# Shaping a minibinder for a clostridial core-binding domain protein

A tryptophan on a strand offers its broad ring to any binder at this site, amid loops and several glutamates. The target is a core-binding (CB) domain-containing protein from Clostridia, and the binder is a 63-residue pair of helices.

Target: MVKPEHFTDCAKQFLGKYASKVKEKTLKRYERDLTLFYLYLESYGNEDARDLSWYHIEEFFSWWYLRRYTGCSLSGARGIFATLRKFCSWLDEQGIAGLNQTWNQKECRILKGNVERILTWEKEVAVRRSSDSEYWLEQEMEEAEVAEGCFRVINTFQDKGALRDLGDDSAYIVRFMGLISDYIKPGDIISAALCRDDRGLYVNDNIVWFFYPPTASSYIR

Starting binder: MTRRTRRKAALKLIIQLAKQYRQAIQQVRSSSDDDDDDDKEDAEEEILQGFLAPIRQVKQLLD

Structure prediction before any mutation:
Amino acid sequence: MVKPEHFTDCAKQFLGKYASKVKEKTLKRYERDLTLFYLYLESYGNEDARDLSWYHIEEFFSWWYLRRYTGCSLSGARGIFATLRKFCSWLDEQGIAGLNQTWNQKECRILKGNVERILTWEKEVAVRRSSDSEYWLEQEMEEAEVAEGCFRVINTFQDKGALRDLGDDSAYIVRFMGLISDYIKPGDIISAALCRDDRGLYVNDNIVWFFYPPTASSYIR
Amino acid sequence: MTRRTRRKAALKLIIQLAKQYRQAIQQVRSSSDDDDDDDKEDAEEEILQGFLAPIRQVKQLLD
Repeated sequence: MVKPEHFTDCAKQFLGKYASKVKEKTLKRYERDLTLFYLYLESYGNEDARDLSWYHIEEFFSWWYLRRYTGCSLSGARGIFATLRKFCSWLDEQGIAGLNQTWNQKECRILKGNVERILTWEKEVAVRRSSDSEYWLEQEMEEAEVAEGCFRVINTFQDKGALRDLGDDSAYIVRFMGLISDYIKPGDIISAALCRDDRGLYVNDNIVWFFYPPTASSYIR
Repeated sequence: MTRRTRRKAALKLIIQLAKQYRQAIQQVRSSSDDDDDDDKEDAEEEILQGFLAPIRQVKQLLD
């Protein structure tokens, strides 16, 4: 039986290598980011660094970071992408896992861009909530809820889009009201309520509970 | 409690938290002791993250 290379042992060795190569602030960021990523891995019993794959990176950023980590942020995501890129390069150099090529692929850049776009939306909604007292009046539209679910965005045109419920395959045409209309793209997934007014179905910023990139579809539960 | 009822309760809590966030941000912006724009930006970012985390916790109650 091959002895496992435990993730935390690998992380400790990586941090030891970089202790004299980077500033103390950067080293603390690496440690924090690897600790958070280990929390994700541990939650699903994935403690052997040799088993680390793109699947784990994709699931972490597409779903777990956005759905399960209440401290997620745009700056945090950027930091963790950078830390994991460095760490995976180091794992490759040690012959433990060969993920370095994946970090240079278009798929990684697309994932990073999508995660950043989603977190930018969340930040901008929070800013809007702090400065616009009328923003909350749209709250009353929640009383007109006619559906709820997890939806893939099939297509968009101006402020409208076609949604398909991932659970039962139902289709809807909705208006995107609010900031979400500037951030939503075909392929995206939202956990949301759908409401009705005299113009039809709509979704606004307040009834989007979770917003995921397209790659999340394999991981949502 | 139905998922719709839970969502209504969650939205009410989010509104309450947003009011607290507005008050905290106003206090930072009105402070004359911290005229340094970088210090105000750092304080506002910290308040923003403190507001977003409880909102995400509330949203997680929906499933």

Every structure and outcome here is computed, with nothing measured in a lab. Swaps are always in the binder, and residues numbered above 63 are the target's. Each variant is built on the current lead, initially the starting binder.

## 1. R4E/R56S

Binder R4 grazes target E143, A144 and E145. R56 hydrogen-bonds to the target backbone at T70 and C72, packs against both, and forms a salt bridge with E122. Is R4E/R56S predicted to improve binding, or is it a liability?

Result: A severe predicted liability, leaving no reliable pose. Serine probably cannot span loop and helix, and glutamate may repel its acidic neighbours, but the effects cannot be separated.

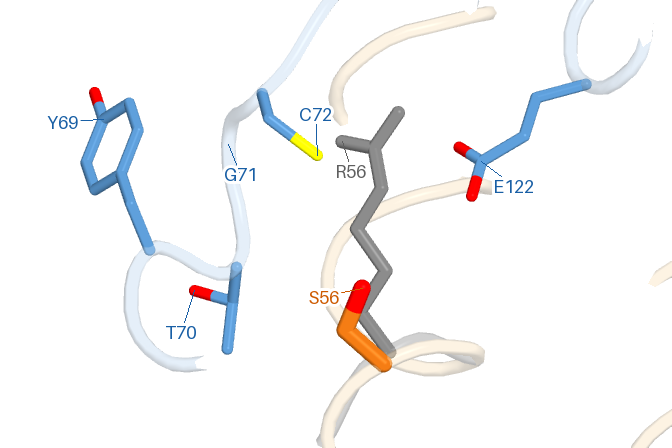
R56S near target T70, C72 and E122, with the old side chain gray, the new one orange and target residues blue. In every panel, a dashed line is a polar contact in that particular model; the text goes by what most predictions agree on, which may be fewer bonds.

## 2. R4Q/D63V

R4 only skims the acidic stretch, and the binder's terminal D63 brushes target R67. True or false: R4Q/D63V and the current lead should bind about equally?

Result: False; the variant is predicted to bind better and becomes the current lead. Q4 stays peripheral, while V63 settles against W209 and F210. Covering these rings with a nonpolar group plausibly helps, though either swap could contribute.

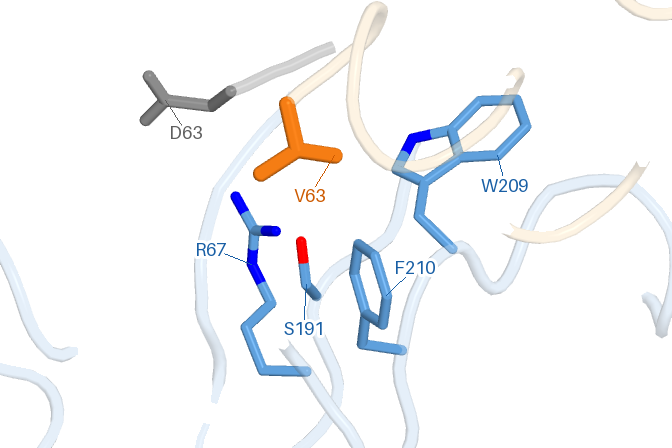
D63V with target R67, W209 and F210.

## 3. E45R/L62M

Binder E45 lightly touches target S75 and K123, and L62 rests on W209. With E45R/L62M, is binding predicted to drop?

Result: Yes, it is predicted to drop. M62 still meets W209, but R45 grazes only S75. A positive charge may be unwelcome near K123, or methionine may fit the ring less snugly.

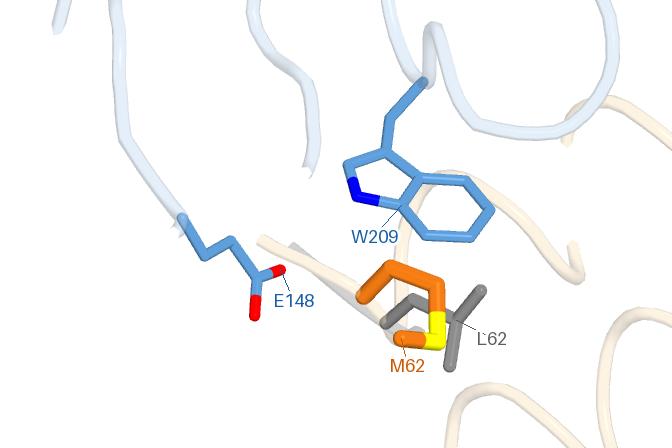
L62M beside target E148 and W209.

## 4. L11Q/F51W/R56V/K59L

Binder L11 brushes N206 and W209, F51 lies against A126, and R56 links the T70 loop to E122. K59 hydrogen-bonds to the V208 backbone and lies across W209 and F210. How is L11Q/F51W/R56V/K59L expected to fare against the current lead?

Result: Far worse, with no dependable placement. Losing arginine's polar contacts is one plausible cause among these simultaneous changes.

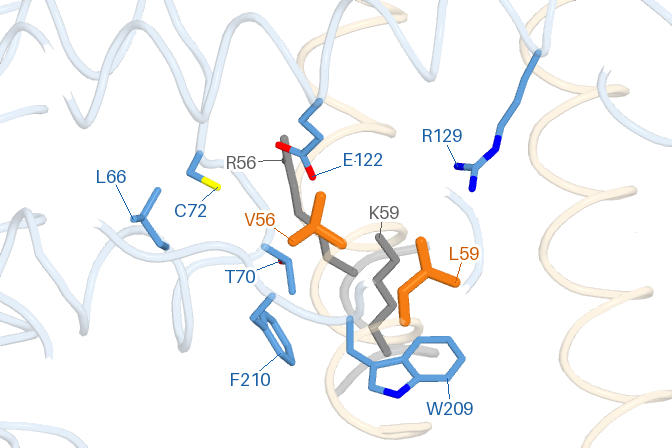
R56V/K59L laid onto the earlier design's pose, near target T70, E122, W209 and F210.

## 5. L52K/Q60W

Binder L52 leans on E122, while Q60 hydrogen-bonds to the backbone of R67 and R68 and touches F210. Does L52K/Q60W make a worse predicted binder?

Result: Yes, far worse, and no convincing complex emerges. Tryptophan may be too bulky to replace glutamine's backbone bonds, and lysine may disturb the packing around E122.

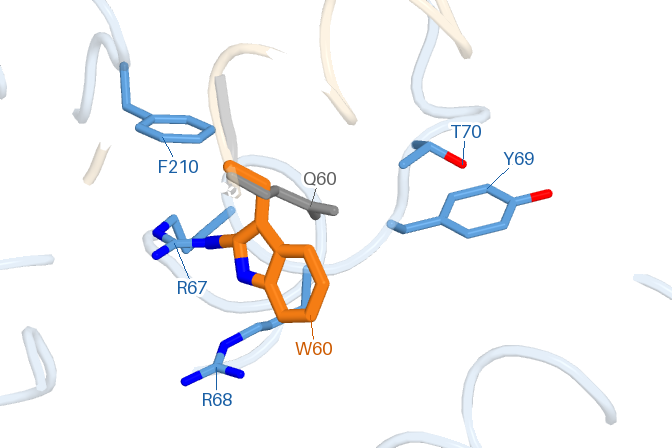
Q60W with target R67, R68 and F210.

## 6. R3Q/I15K/R22G/L52M

Binder R3 forms a salt bridge with E148, and I15 has no steady partner in the current lead. R22 contacts S130, and L52 contacts E122. What affinity change is expected for R3Q/I15K/R22G/L52M?

Result: A predicted increase, making this the current lead. K15 lies against W136 and pairs with E140, M52 reaches both E122 and A126, and Q3 hydrogen-bonds to E148. G22 scarcely meets S130, and binder F51 leaves A126. Lysine's hydrocarbon stem and charged tip seem suited to a ring beside an acid, but no swap earns sole credit.

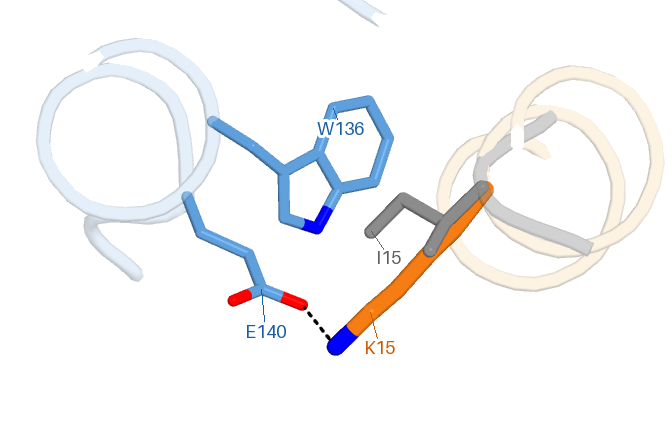
I15K with target W136 and E140.

## 7. L11I/I14L

Binder L11 now packs against N206 and W209, while I14 skims R129 and W136. Should L11I/I14L improve binding, or is it a liability?

Result: It is a predicted liability. I11 keeps both partners, L14 grazes only W136, and binder R7 loses contact with A193. Both swaps exchange isomers, so side-chain shape probably matters here.

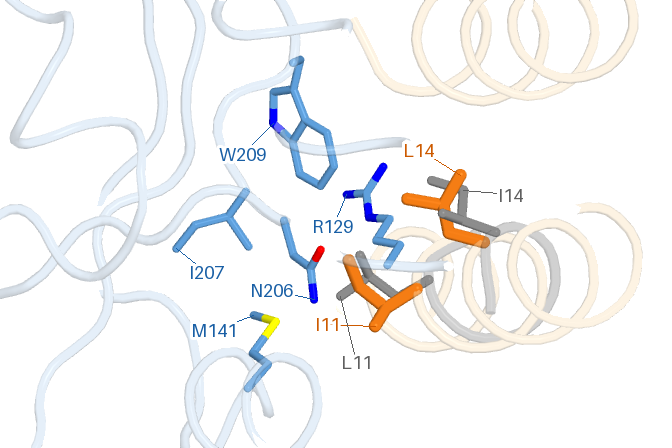
L11I/I14L near target R129, N206 and W209.

## 8. K8I/Y21E/R56I/L62F

Binder K8 lacks a steady contact, Y21 rests on S130, R56 joins the T70 loop to E122, and L62 meets W209. True or false: K8I/Y21E/R56I/L62F leaves predicted binding about level?

Result: False; computed binding is far worse, without a trustworthy pose. Isoleucine cannot supply arginine's side-chain hydrogen bonds or charge, though the other swaps may share the blame.

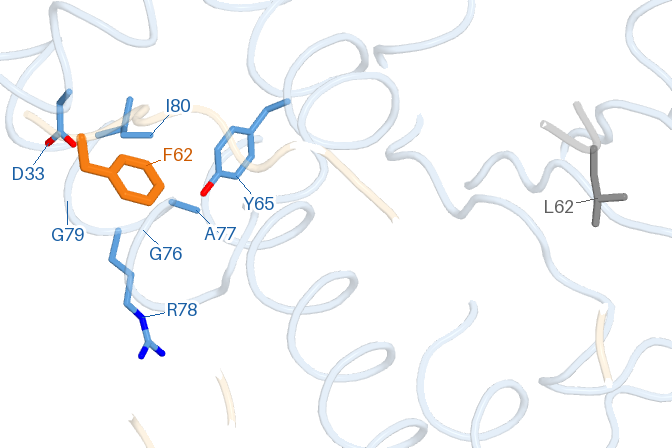
L62F in the variant laid onto the earlier design's pose, with target Y65, R78 and I80.

## 9. Q4F/K15E

Binder Q4 sits against E145, and K15 engages W136 and E140. Suppose Q4F/K15E is introduced: is binding predicted to fall?

Result: Yes, it is predicted to fall. E15 keeps W136 but loses the salt bridge, and F4 shifts to M141, E142 and E143. Binder R7 trades A193 for M141, and L11 leaves W209. Reversing the charge beside E140 is a likely contributor.

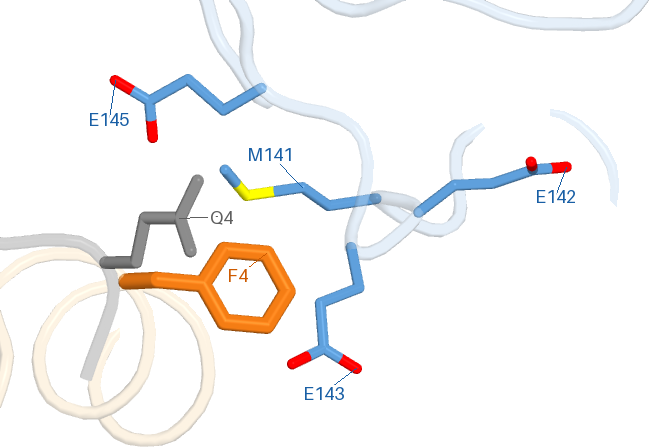
Q4F with target M141, E142, E143 and E145.

## 10. A9L/M52I

Binder A9 makes no lasting target contact, whereas M52 spans E122 and A126. How should A9L/M52I compare with the current lead?

Result: It fares worse in the prediction. L9 finds no partner and I52 keeps methionine's, but R56 moves its backbone bonds from T70 and C72 to L66. Branching at position 52 may nudge this arginine, one helical turn away.

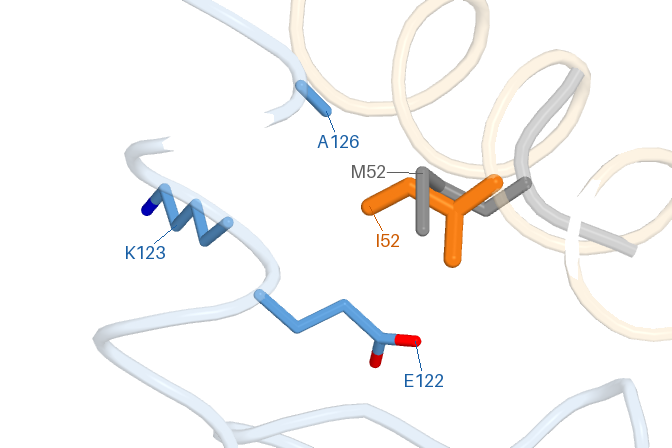
M52I against target E122, K123 and A126.

## 11. K59W/L62M

Binder K59 lies over W209 and F210, close to the like charge of R129, and L62 also touches W209. Is predicted binding weaker after K59W/L62M?

Result: Yes, it is modelled as weaker. W59 keeps both rings, but M62 and L11 lose W209, Q3 loses its E148 hydrogen bond, and R7 leaves A193. New contacts from binder I14, E45 and F51 do not compensate. Disturbed packing around W209 may outweigh any relief of charge repulsion.

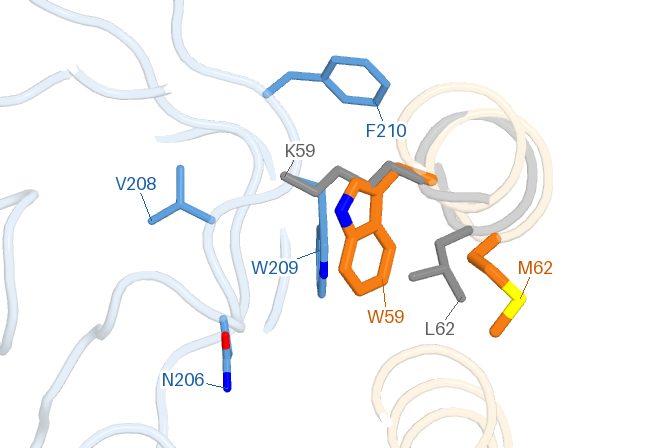
K59W/L62M beside target W209 and F210.

## 12. L11E/L48M/M52N/R56K

Binder L11 contacts N206 and W209, L48 contacts K123, and M52 contacts E122 and A126. R56 holds the T70 loop and E122. What is the expected affinity change for L11E/L48M/M52N/R56K?

Result: A large predicted decrease, with no credible pose. Lysine keeps the charge but lacks arginine's fan of hydrogen-bond donors. Making positions 11 and 52 polar could also be costly.

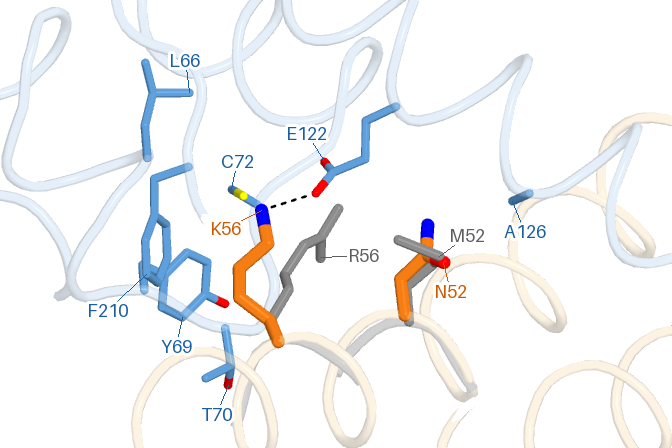
R56K/M52N near target T70, C72, E122 and A126.

## 13. K15Y/R56L

Binder K15 touches W136 and pairs with E140, while R56 bonds to the T70 loop and pairs with E122. Does K15Y/R56L help or hurt predicted binding?

Result: It hurts greatly, leaving the binder's placement uncertain. Neither replacement can form a salt bridge, which probably loosens both helices from the target.

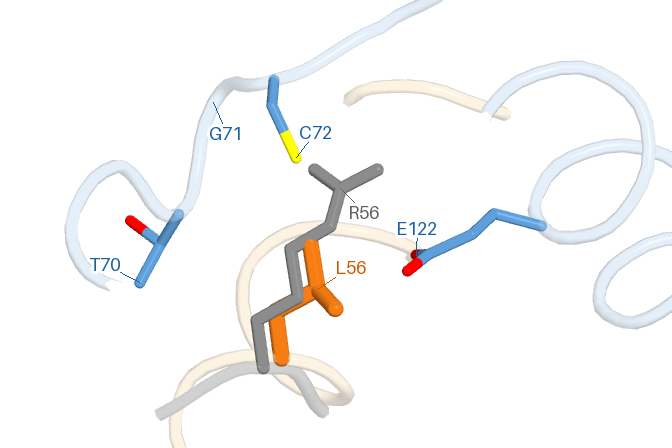
R56L with target T70, G71, C72 and E122.

## 14. R56T/K59E

Binder R56 bridges the T70 loop and E122, and K59 covers W209 and F210 near R129. True or false: R56T/K59E should bind about as well as the current lead?

Result: False; it is predicted to bind far worse, with no settled pose. Glutamate might attract R129, but any benefit seems overwhelmed, perhaps because threonine lacks arginine's reach.

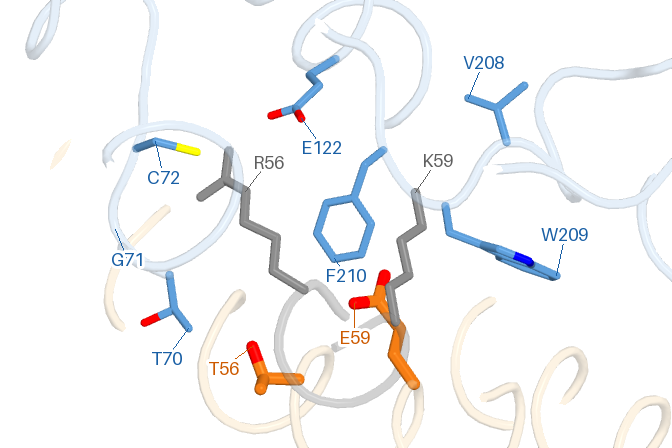
R56T/K59E near target T70, E122, W209 and F210.

## 15. A53V/P54G

Binder A53 touches T70, and P54 has no stable target contact. With A53V/P54G in place, is binding predicted to drop?

Result: No, it is predicted to rise, and this becomes the current lead. V53 stays on T70, and G54 has no partner. Binder Q49 gains a hydrogen bond to the G71 backbone, L48 reaches V127, and I14 meets R129. Meanwhile Q3 loses its E148 bond, R7 leaves A193, and Q60 leaves F210. Removing a mid-helix proline may let the second helix reseat, or valine may fit T70 better.

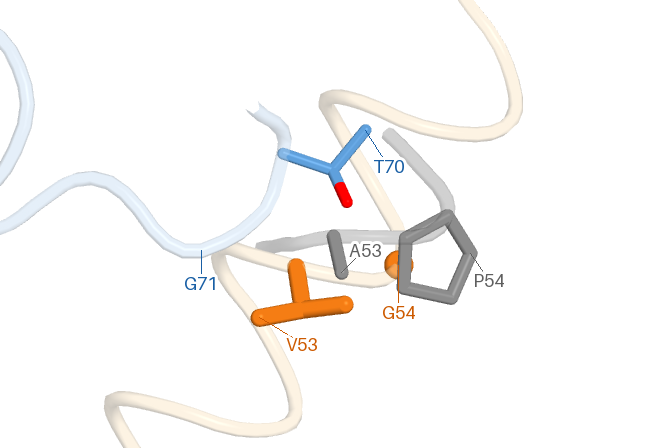
A53V/P54G beside target T70 and G71.

## 16. Q3D/R7Y/K15R/K59M

Binder Q3 grazes E148, R7 pairs with E145 and E148 while touching W209, and K15 engages W136 and E140. K59 rests on W209 and bonds to its backbone. How is Q3D/R7Y/K15R/K59M expected to fare?

Result: Worse than the current lead. R15 preserves lysine's contacts, Y7 and M59 both touch W209, and binder R6 now pairs with E148. However, position 7's salt bridges and position 59's backbone bond vanish, L11 leaves W209, and D3 faces E145 and E148. Poorer charge matching is a likely factor.

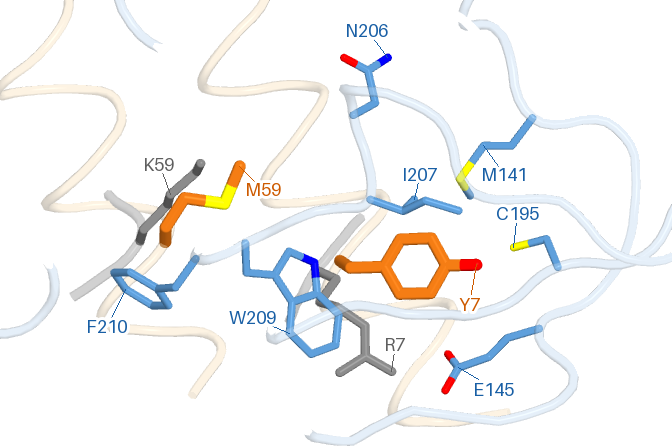
R7Y/K59M with target E145, I207, W209 and F210.

## 17. R56F/Q57S

Binder R56 still bonds to T70, C72 and E122, and Q57 leans on T70. Is R56F/Q57S a worse predicted binder than the current lead?

Result: Yes, it is predicted to bind worse, although it keeps a pose. F56 packs against the same three residues without the polar bonds, S57 hardly reaches T70, and V53 loses it. A large, flat side chain may partly stand in for arginine in this background.

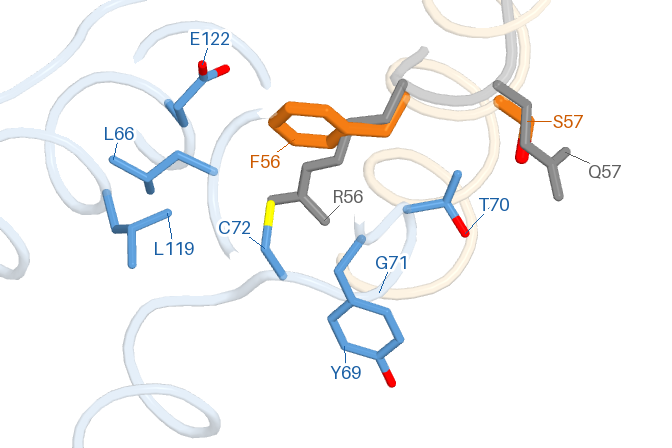
R56F/Q57S near target T70, C72 and E122.

## What this target wants

The best design is variant 15, which carries R3Q/R4Q/I15K/R22G/L52M/A53V/P54G/D63V. Its interface is confidently modelled, and it is predicted to bind far better than the start.

Final binder: MTQQTRRKAALKLIKQLAKQYGQAIQQVRSSSDDDDDDDKEDAEEEILQGFMVGIRQVKQLLV

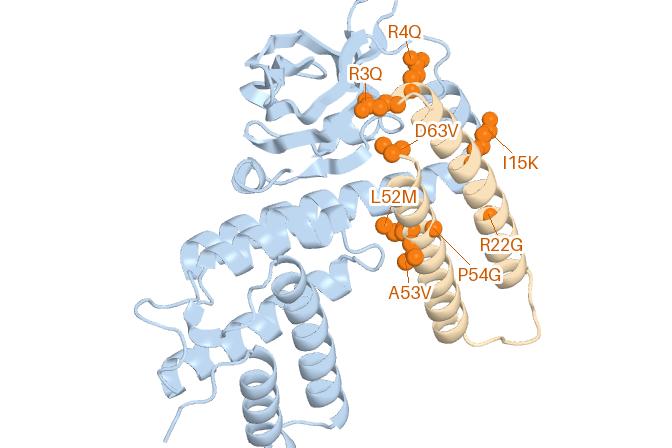
The final complex, with the target pale blue, the binder pale orange and side chains that differ from the start as orange spheres.

The predictions favor arginine at binder position 56, joining the T70 and C72 backbone to E122. Every variant replacing it does worse, usually far worse, though each carries other swaps too. Around it, they favor flexible methionine at 52, valine at 53 together with glycine at 54, and glutamines at 49 and 60 that bond to the target backbone.

Target W209 appears best served by leucine at 11, valine at 63 and the long stems of R7 and K59. The acidic patches favor positive partners: R7 for E145 and E148, and K15 for E140 beside W136.

The predictions argue against acids facing those glutamates, large rings at binder positions 59, 60 and 62, and assuming that isoleucine can replace leucine at 11 or methionine at 52. Since all swaps come in groups, each of these preferences remains an inference.